Interviewer: The target is a NifU C-terminal domain-containing protein from the NIF system for iron-sulfur cluster assembly, and the binder is a nanobody.

The target sequence is: MNKDLLKKKVESALEEIRPFLLSDGGDISLLSINDNIVKVQLMGNCVSCTVNQMTLKNGVEMTIKNHAPQIKEVISVE

The starting binder is: QVQLVETGGGLVQPGGSLRLSCTASGFDDTSTSRTWYRQAPGKQRELVAVILVLFDMTNYTDSVRGRFTISRDNTKNMVYLQMNSLKPEDTAVYYCNVGSSESWGQGTQVTVSS

Here is the predicted structure of the unmutated complex.
Amino acid sequence: MNKDLLKKKVESALEEIRPFLLSDGGDISLLSINDNIVKVQLMGNCVSCTVNQMTLKNGVEMTIKNHAPQIKEVISVE
Amino acid sequence: QVQLVETGGGLVQPGGSLRLSCTASGFDDTSTSRTWYRQAPGKQRELVAVILVLFDMTNYTDSVRGRFTISRDNTKNMVYLQMNSLKPEDTAVYYCNVGSSESWGQGTQVTVSS
Repeated sequence: MNKDLLKKKVESALEEIRPFLLSDGGDISLLSINDNIVKVQLMGNCVSCTVNQMTLKNGVEMTIKNHAPQIKEVISVE
Repeated sequence: QVQLVETGGGLVQPGGSLRLSCTASGFDDTSTSRTWYRQAPGKQRELVAVILVLFDMTNYTDSVRGRFTISRDNTKNMVYLQMNSLKPEDTAVYYCNVGSSESWGQGTQVTVSS
């Protein structure tokens, strides 16, 4: 239950971000959630066309933490 | 639960402008995305614009980039779409969404015709 709820909250955050990425031909997927650390993968060829990667990574992390405040860190895997 | 009301559509000539408004209620306070979609007859609903309100980061589908502007009002939970330089191919029913909700409003019809 609590792990399933946490996953649902993280996935809801990713769904809010996905339209932004899809506009540039990108996408995002959830890889894992362990010890309140989220790993995601940014996909697609043009995720940096309008926003640099550091700004995007920070925005993804803040959105996830807004949905799931217990998350301590979000790691973007290449 | 989520309720969305789109207004501001109408009939306009090519080159004209319209401003759409979306009033949203019943959404989770953690929702940070606001989007506009449109659906023309015989086509699938397509993304038009998105704003991530925590940072005011915006993006647009290529066909409207430079002509449309998405914005929001901090005090009223409203989302706007300013549409300039309208073309006949912009004719569609326009829908807003909040937080990737599966709820949809009735939409607002935009018709661009000479």

Where does it sit?

Designer: On a mostly helical surface, where target P19 and F20 offer a hydrophobic patch between the acidic E16 and D24, alongside a stretch from T55 to H67. Numbering is sequential along each chain, without an antibody scheme. All structures and outcomes here are predictions from modeled complexes, not measurements.

Interviewer: Taking the starting binder as the baseline, evaluate S to N at position 33 with M to L at position 57.

Designer: It probably underperforms by a wide margin. In CDR1, S33 packs against target E16 and hydrogen-bonds to it through its backbone, while M57 in CDR2 lies against target F20 and T55. Larger asparagine or branched leucine may fit poorly, but the variant has no reliable pose to show which.

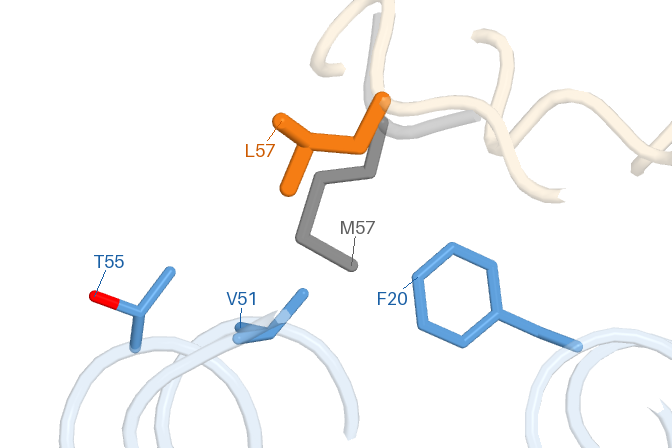
M to L at position 57, overlaid on the baseline pose, with the old side chain gray, the new one orange, and target F20, V51 and T55 blue. In every panel, a dashed line is a polar contact in that particular model; the text counts only contacts that most of the models share.

Interviewer: Rate L to T at position 52 with M to L at position 57: helps, hurts, or neutral?

Designer: Predicted to hurt badly, again without a dependable pose. Both original side chains cover target F20, and threonine offers that ring less hydrophobic surface. The recurring L57 is also suspect, though it is not isolated.

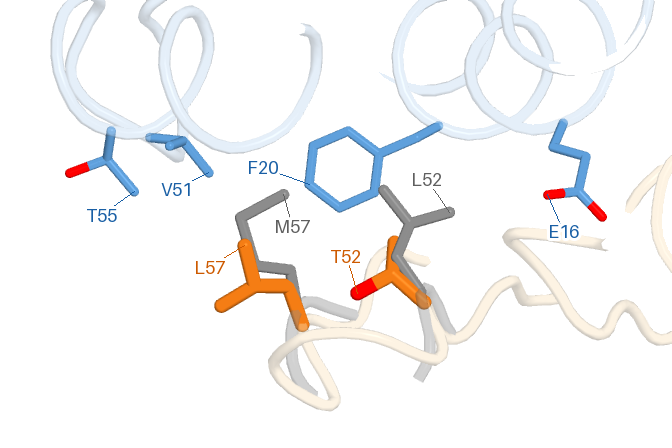
L to T at position 52 and M to L at position 57, overlaid on the baseline pose near target F20 and T55.

Interviewer: Will T to G at position 30 with S to R at position 31 strengthen binding?

Designer: No, predicted strength is about the same, so the baseline stays. Binder G30 keeps the backbone hydrogen bond to target N66 but loses threonine's contacts with H67. Despite its positive charge, R31 only grazes target E16, as serine does.

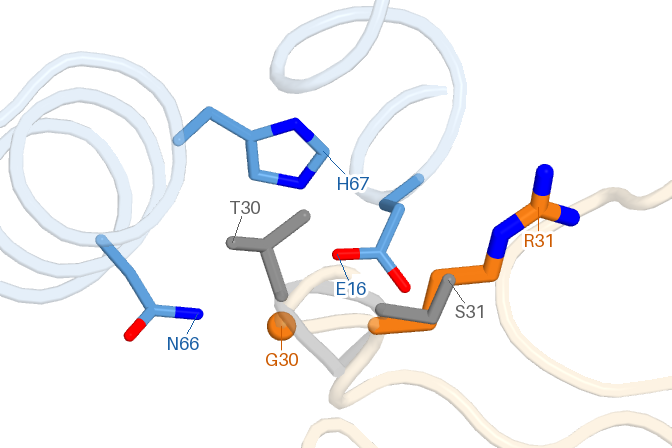
T to G at position 30 and S to R at position 31, near target E16, N66 and H67.

Interviewer: My colleague expects poorer binding from S to A at position 31, T to D at position 35 and F to V at position 55. Do you agree?

Designer: Yes, it is predicted to be far poorer, with no trustworthy pose. In the baseline, S31 and T35 brush target E16 and P19 respectively, and F55 rests on target G59 and M62. An aspartate beside a hydrophobic patch could be costly, but the three effects cannot be separated.

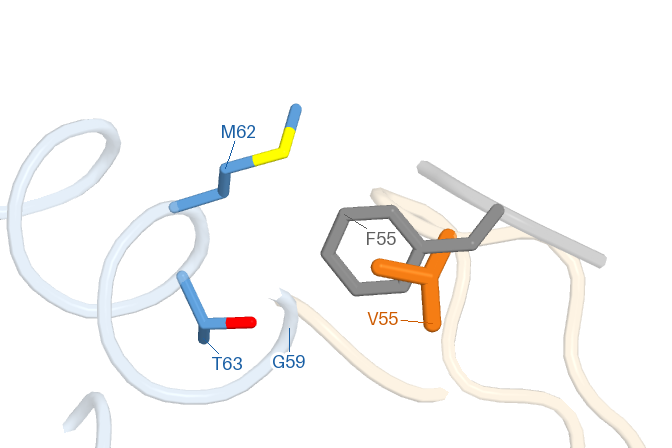
F to V at position 55, overlaid on the baseline pose near target G59, M62 and T63.

Interviewer: Does S to I at position 31 with F to V at position 55 retain less affinity?

Designer: No, it is predicted to hold more, and it becomes the baseline. Binder I31 packs against target E16, where serine hardly reaches. V55 still meets target G59 and M62, so that contact needs no aromatic ring. Either substitution could supply the gain.

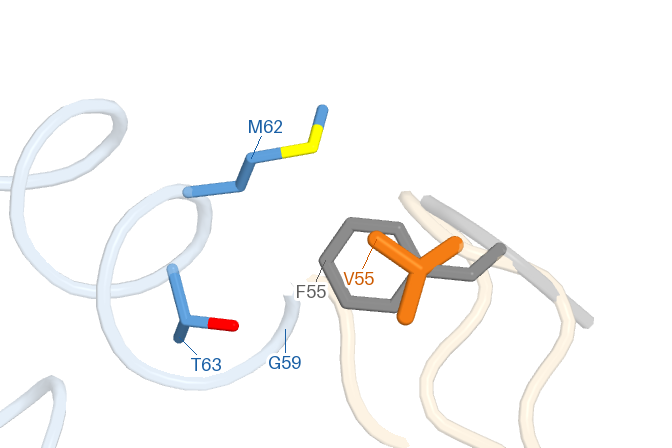
F to V at position 55, near target G59, M62 and T63.

Interviewer: In what direction would S to G at position 100 with E to S at position 102 move binding?

Designer: Predicted binding stays put, and so does the baseline. In CDR3, G100 gives up serine's hydrogen bond to the target E15 backbone, while neither residue at position 102 makes lasting contact. Elsewhere, binder N59 gains a hydrogen bond to target T50, and binder L54 leaves target M62.

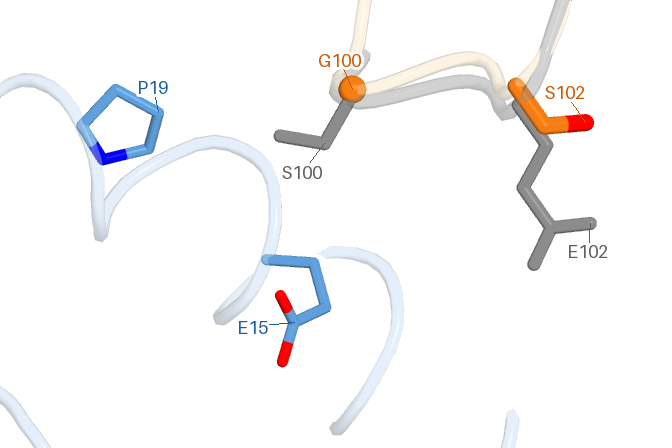
S to G at position 100 and E to S at position 102, with target E15 and P19.

Interviewer: Evaluate T to I at position 32, L to R at position 54 and G to K at position 99.

Designer: It probably falls far below the baseline, and no convincing pose emerges. Binder T32 normally bonds to target E16 through its backbone, L54 packs against target M62 and N66, and G99 skims target E16. Charging a hydrophobic contact or crowding the glycine's place might be responsible.

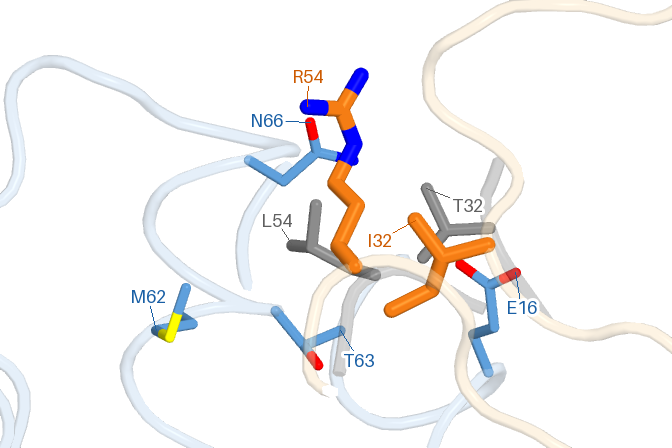
T to I at position 32 and L to R at position 54, overlaid near target E16, M62 and N66.

Interviewer: How do you rate T to W at position 58 with N to L at position 59?

Designer: It is predicted to hurt. Binder W58, like threonine, scarcely meets target F20. L59 still packs against target F20 and S23, but cannot make asparagine's hydrogen bonds to the F20 backbone and D24. In the framework, R65 loses its salt bridge to target D24, and L47 leaves target P19. The lost polar network is a plausible cause.

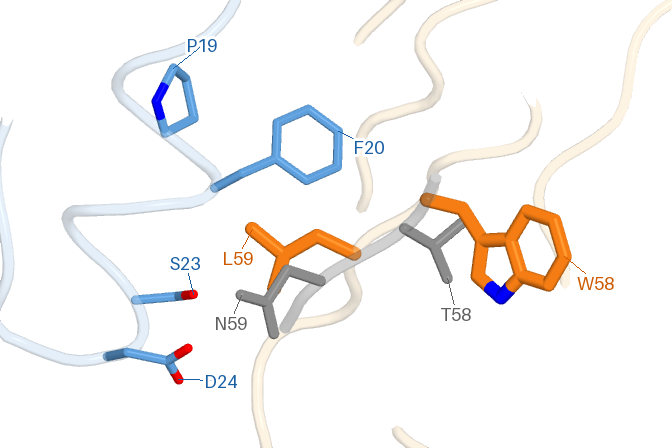
T to W at position 58 and N to L at position 59, near target F20, S23 and D24.

Interviewer: Will V to A at position 50 with L to M at position 52 engage the target more strongly?

Designer: No, less strongly in the prediction. Binder V50 spans target P19 and F20, whereas alanine reaches only F20. M52 keeps leucine's contact with that ring. Binder N59 trades packing on target S23 for a hydrogen bond and picks up target V51, apparently without offsetting the thinner hydrophobic cover.

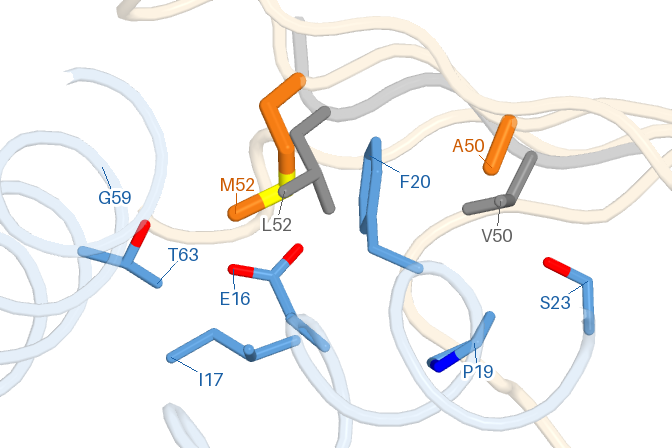
V to A at position 50 and L to M at position 52, near target P19 and F20.

Interviewer: My colleague thinks T to L at position 30, T to K at position 32 and V to L at position 50 weaken binding. Is that so?

Designer: Yes, the predicted drop is large. Binder L30 keeps its backbone bond to target N66 but loses H67, as G30 does without a net penalty. K32 keeps the backbone bond to target E16, and L50 still covers target P19 and F20. These contacts leave the drop unexplained.

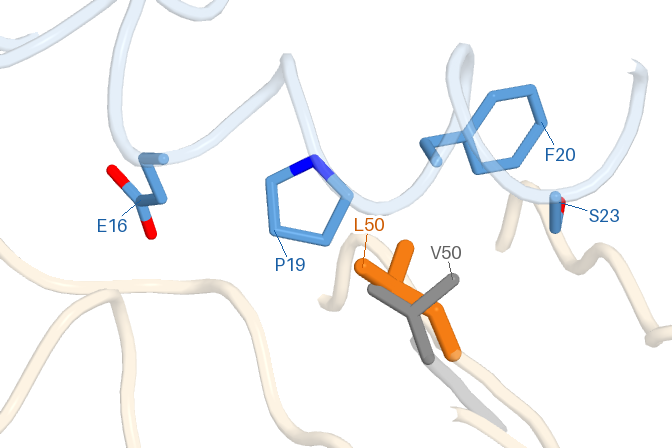
V to L at position 50, near target E16, P19, F20 and S23.

Interviewer: Does E to S at position 102 alone retain less affinity?

Designer: No, predicted affinity is the same. Neither side chain holds onto the target, so this charge seems unimportant. Binder L47 adds contact with target S23, but the baseline stays.

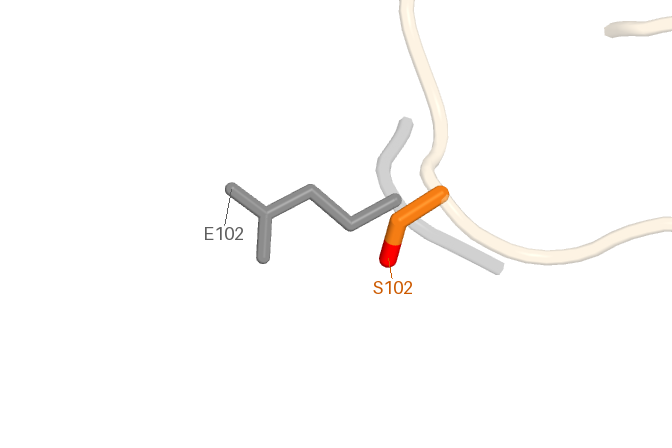
E to S at position 102, with no target residue close enough to draw.

Interviewer: Which way would S to G at position 100 alone move binding?

Designer: Neither way, by prediction, so it is not kept. The hydrogen bond to the target E15 backbone disappears and binder L47 again reaches target S23. That hydrogen bond looks dispensable.

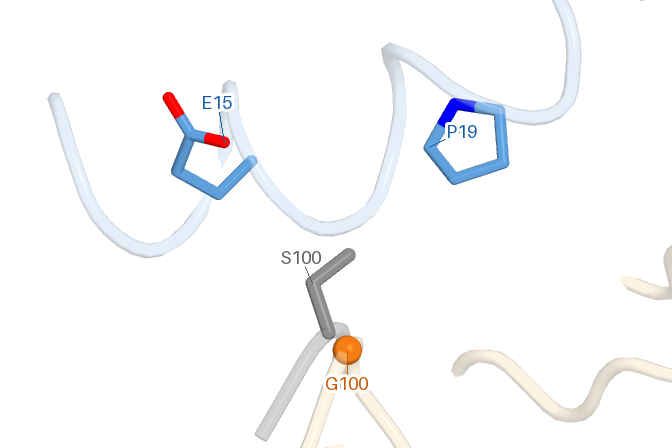
S to G at position 100, near target E15 and P19.

Interviewer: Evaluate T to V at position 58.

Designer: It probably matches the baseline, which stands. Replacing the hydroxyl with a methyl preserves the shape and the faint contact with target F20, adding only a brush with target T50. This position appears peripheral.

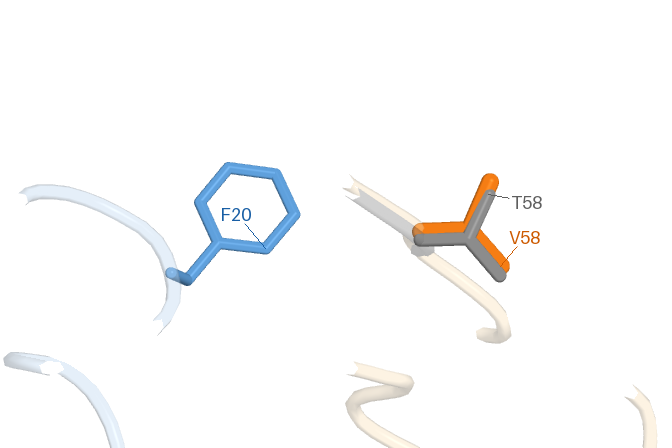
T to V at position 58, near target F20.

Interviewer: Rate I to S at position 31, R to F at position 34 and S to T at position 100.

Designer: The combination is predicted to help and becomes the baseline. Binder S31 gives up isoleucine's packing on target E16, while T100 packs against target E15 and E16 in place of serine's hydrogen bond. Neither residue at position 34 steadily touches the target, so any effect there is presumably indirect. No single substitution can take the credit.

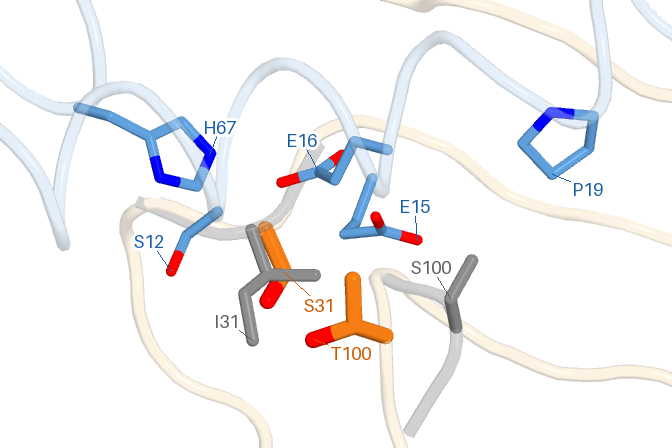
I to S at position 31 and S to T at position 100, near target E15, E16 and H67.

Interviewer: Will D to S at position 29, S to I at position 31 and T to G at position 100 strengthen binding?

Designer: No, predicted binding is much weaker. Binder D29 and S31 lose their light contacts with target N66 and E16 respectively, and G100 lacks threonine's packing on target E15 and E16. Binder T30 also lets go of target H67, suggesting that CDR1 shifts.

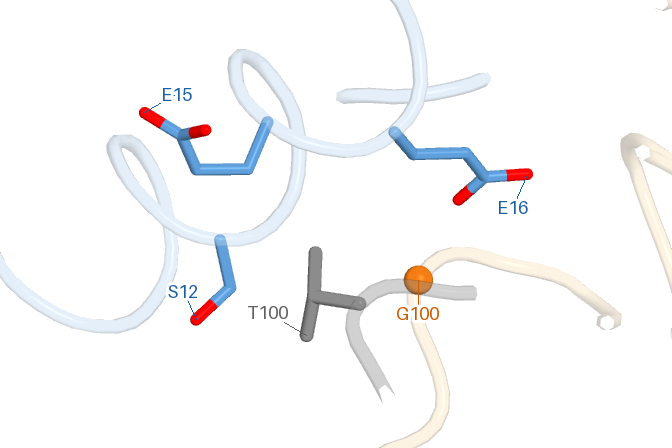
T to G at position 100, near target S12, E15 and E16.

Interviewer: My colleague expects T to H at position 30 with N to Y at position 59 to bind more poorly. Your opinion?

Designer: The prediction agrees, by a large margin. Binder H30 gains contacts with target N66 but loses the backbone bond to H67. Y59 packs against target P19, F20 and S23, yet forfeits asparagine's hydrogen bonds. Binder R65 loses its salt bridge to target D24, as with L59, and binder V55 leaves target M62. Extra packing seems a poor substitute for that polar network.

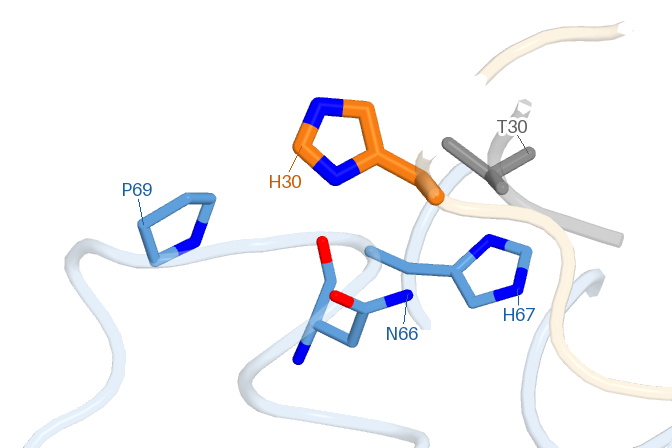
T to H at position 30, near target N66, H67 and P69.

Interviewer: Does S to I at position 31 alone retain less affinity?

Designer: Yes, much less is predicted. Binder I31 makes no lasting contact here, and neighboring T30 loses its hold on target N66 and H67. Isoleucine packs against target E16 in an earlier baseline, so its effect may depend on the surrounding residues. Here it seems to dislodge CDR1.

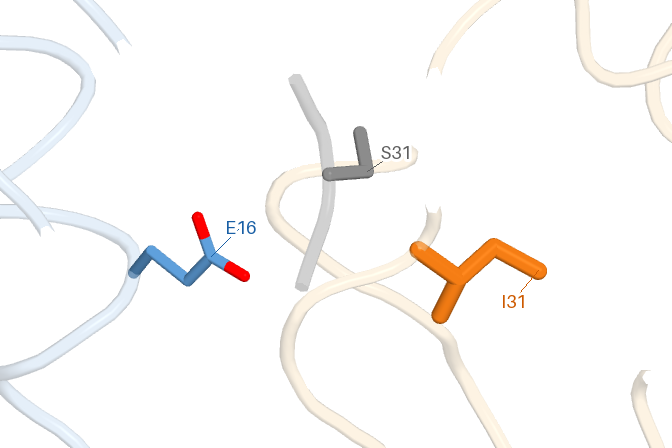
S to I at position 31, near target E16.

Interviewer: In what direction would T to Q at position 30 with G to R at position 99 move binding?

Designer: Downward, in the prediction. Binder Q30 loses target N66 and H67, while R99 only grazes target S12, E16 and H67, forming no salt bridge. Binder T100 also leaves target E15 and E16, though binder V50 regains target P19. The longer side chains may unsettle both loops.

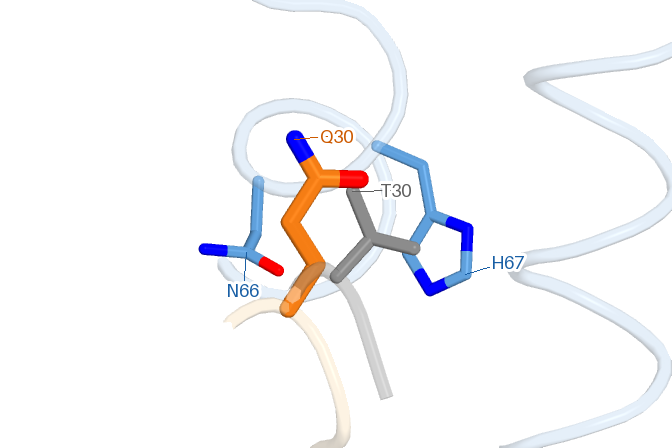
T to Q at position 30, near target N66 and H67.

Interviewer: Evaluate T to G at position 100 alone.

Designer: It probably outperforms the baseline and replaces it. Glycine gives up the packing on target E15 and E16, and binder M57 leaves target T55 and L56. However, binder T35 and V50 now pack against target P19, and binder R65 adds a hydrogen bond to the target S23 backbone. Shedding threonine's bulk may let the binder settle better, which would fit small serine and glycine performing alike earlier.

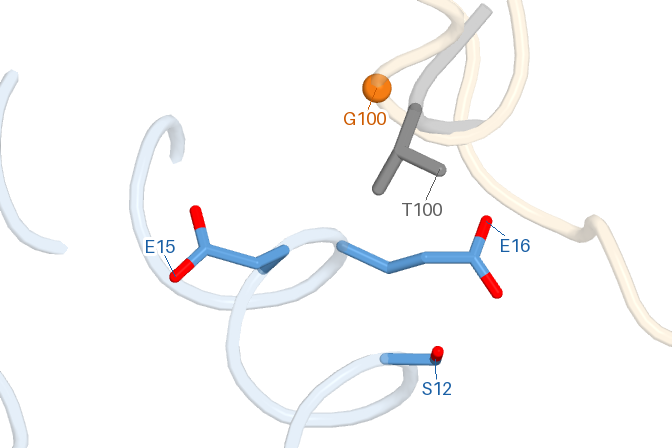
T to G at position 100, near target S12, E15 and E16.

Interviewer: Which design is best overall?

Designer: That variant, which is predicted to bind far better than the start, with a moderately confident interface. It carries R to F at position 34, F to V at position 55 and S to G at position 100.

Its sequence is: QVQLVETGGGLVQPGGSLRLSCTASGFDDTSTSFTWYRQAPGKQRELVAVILVLVDMTNYTDSVRGRFTISRDNTKNMVYLQMNSLKPEDTAVYYCNVGGSESWGQGTQVTVSS

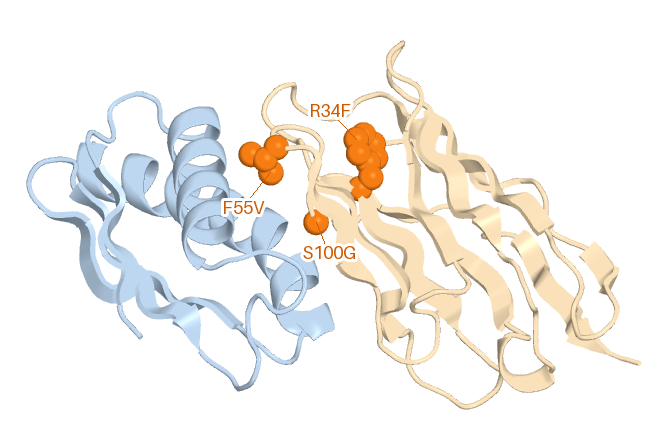
The whole final complex, with the target pale blue, the binder pale orange, and side chains that differ from the start as orange spheres.

Interviewer: What does this target want from a binder?

Designer: The predictions favor hydrophobic cover over target P19 and F20, supplied by binder T35, L47, V50, L52 and M57, with L54 and V55 against target M62. Beside that patch, they favor a compact hydrogen-bonding asparagine at position 59 and a positive arginine at position 65, both engaging target D24.

They also favor small residues in CDR1, where T30 holds target N66 and H67, and T32 and S33 bond to target E16. Glycine suits position 100, while positions 58 and 102 tolerate the small replacements tried.

The clearest thing to avoid is isoleucine at position 31 in the later baseline. Combined substitutions also caution against losing the hydrogen bonds at position 59, enlarging residues at positions 30, 32 and 99, and shrinking, reshaping or charging the hydrophobic contacts at positions 50, 52, 54 and 57.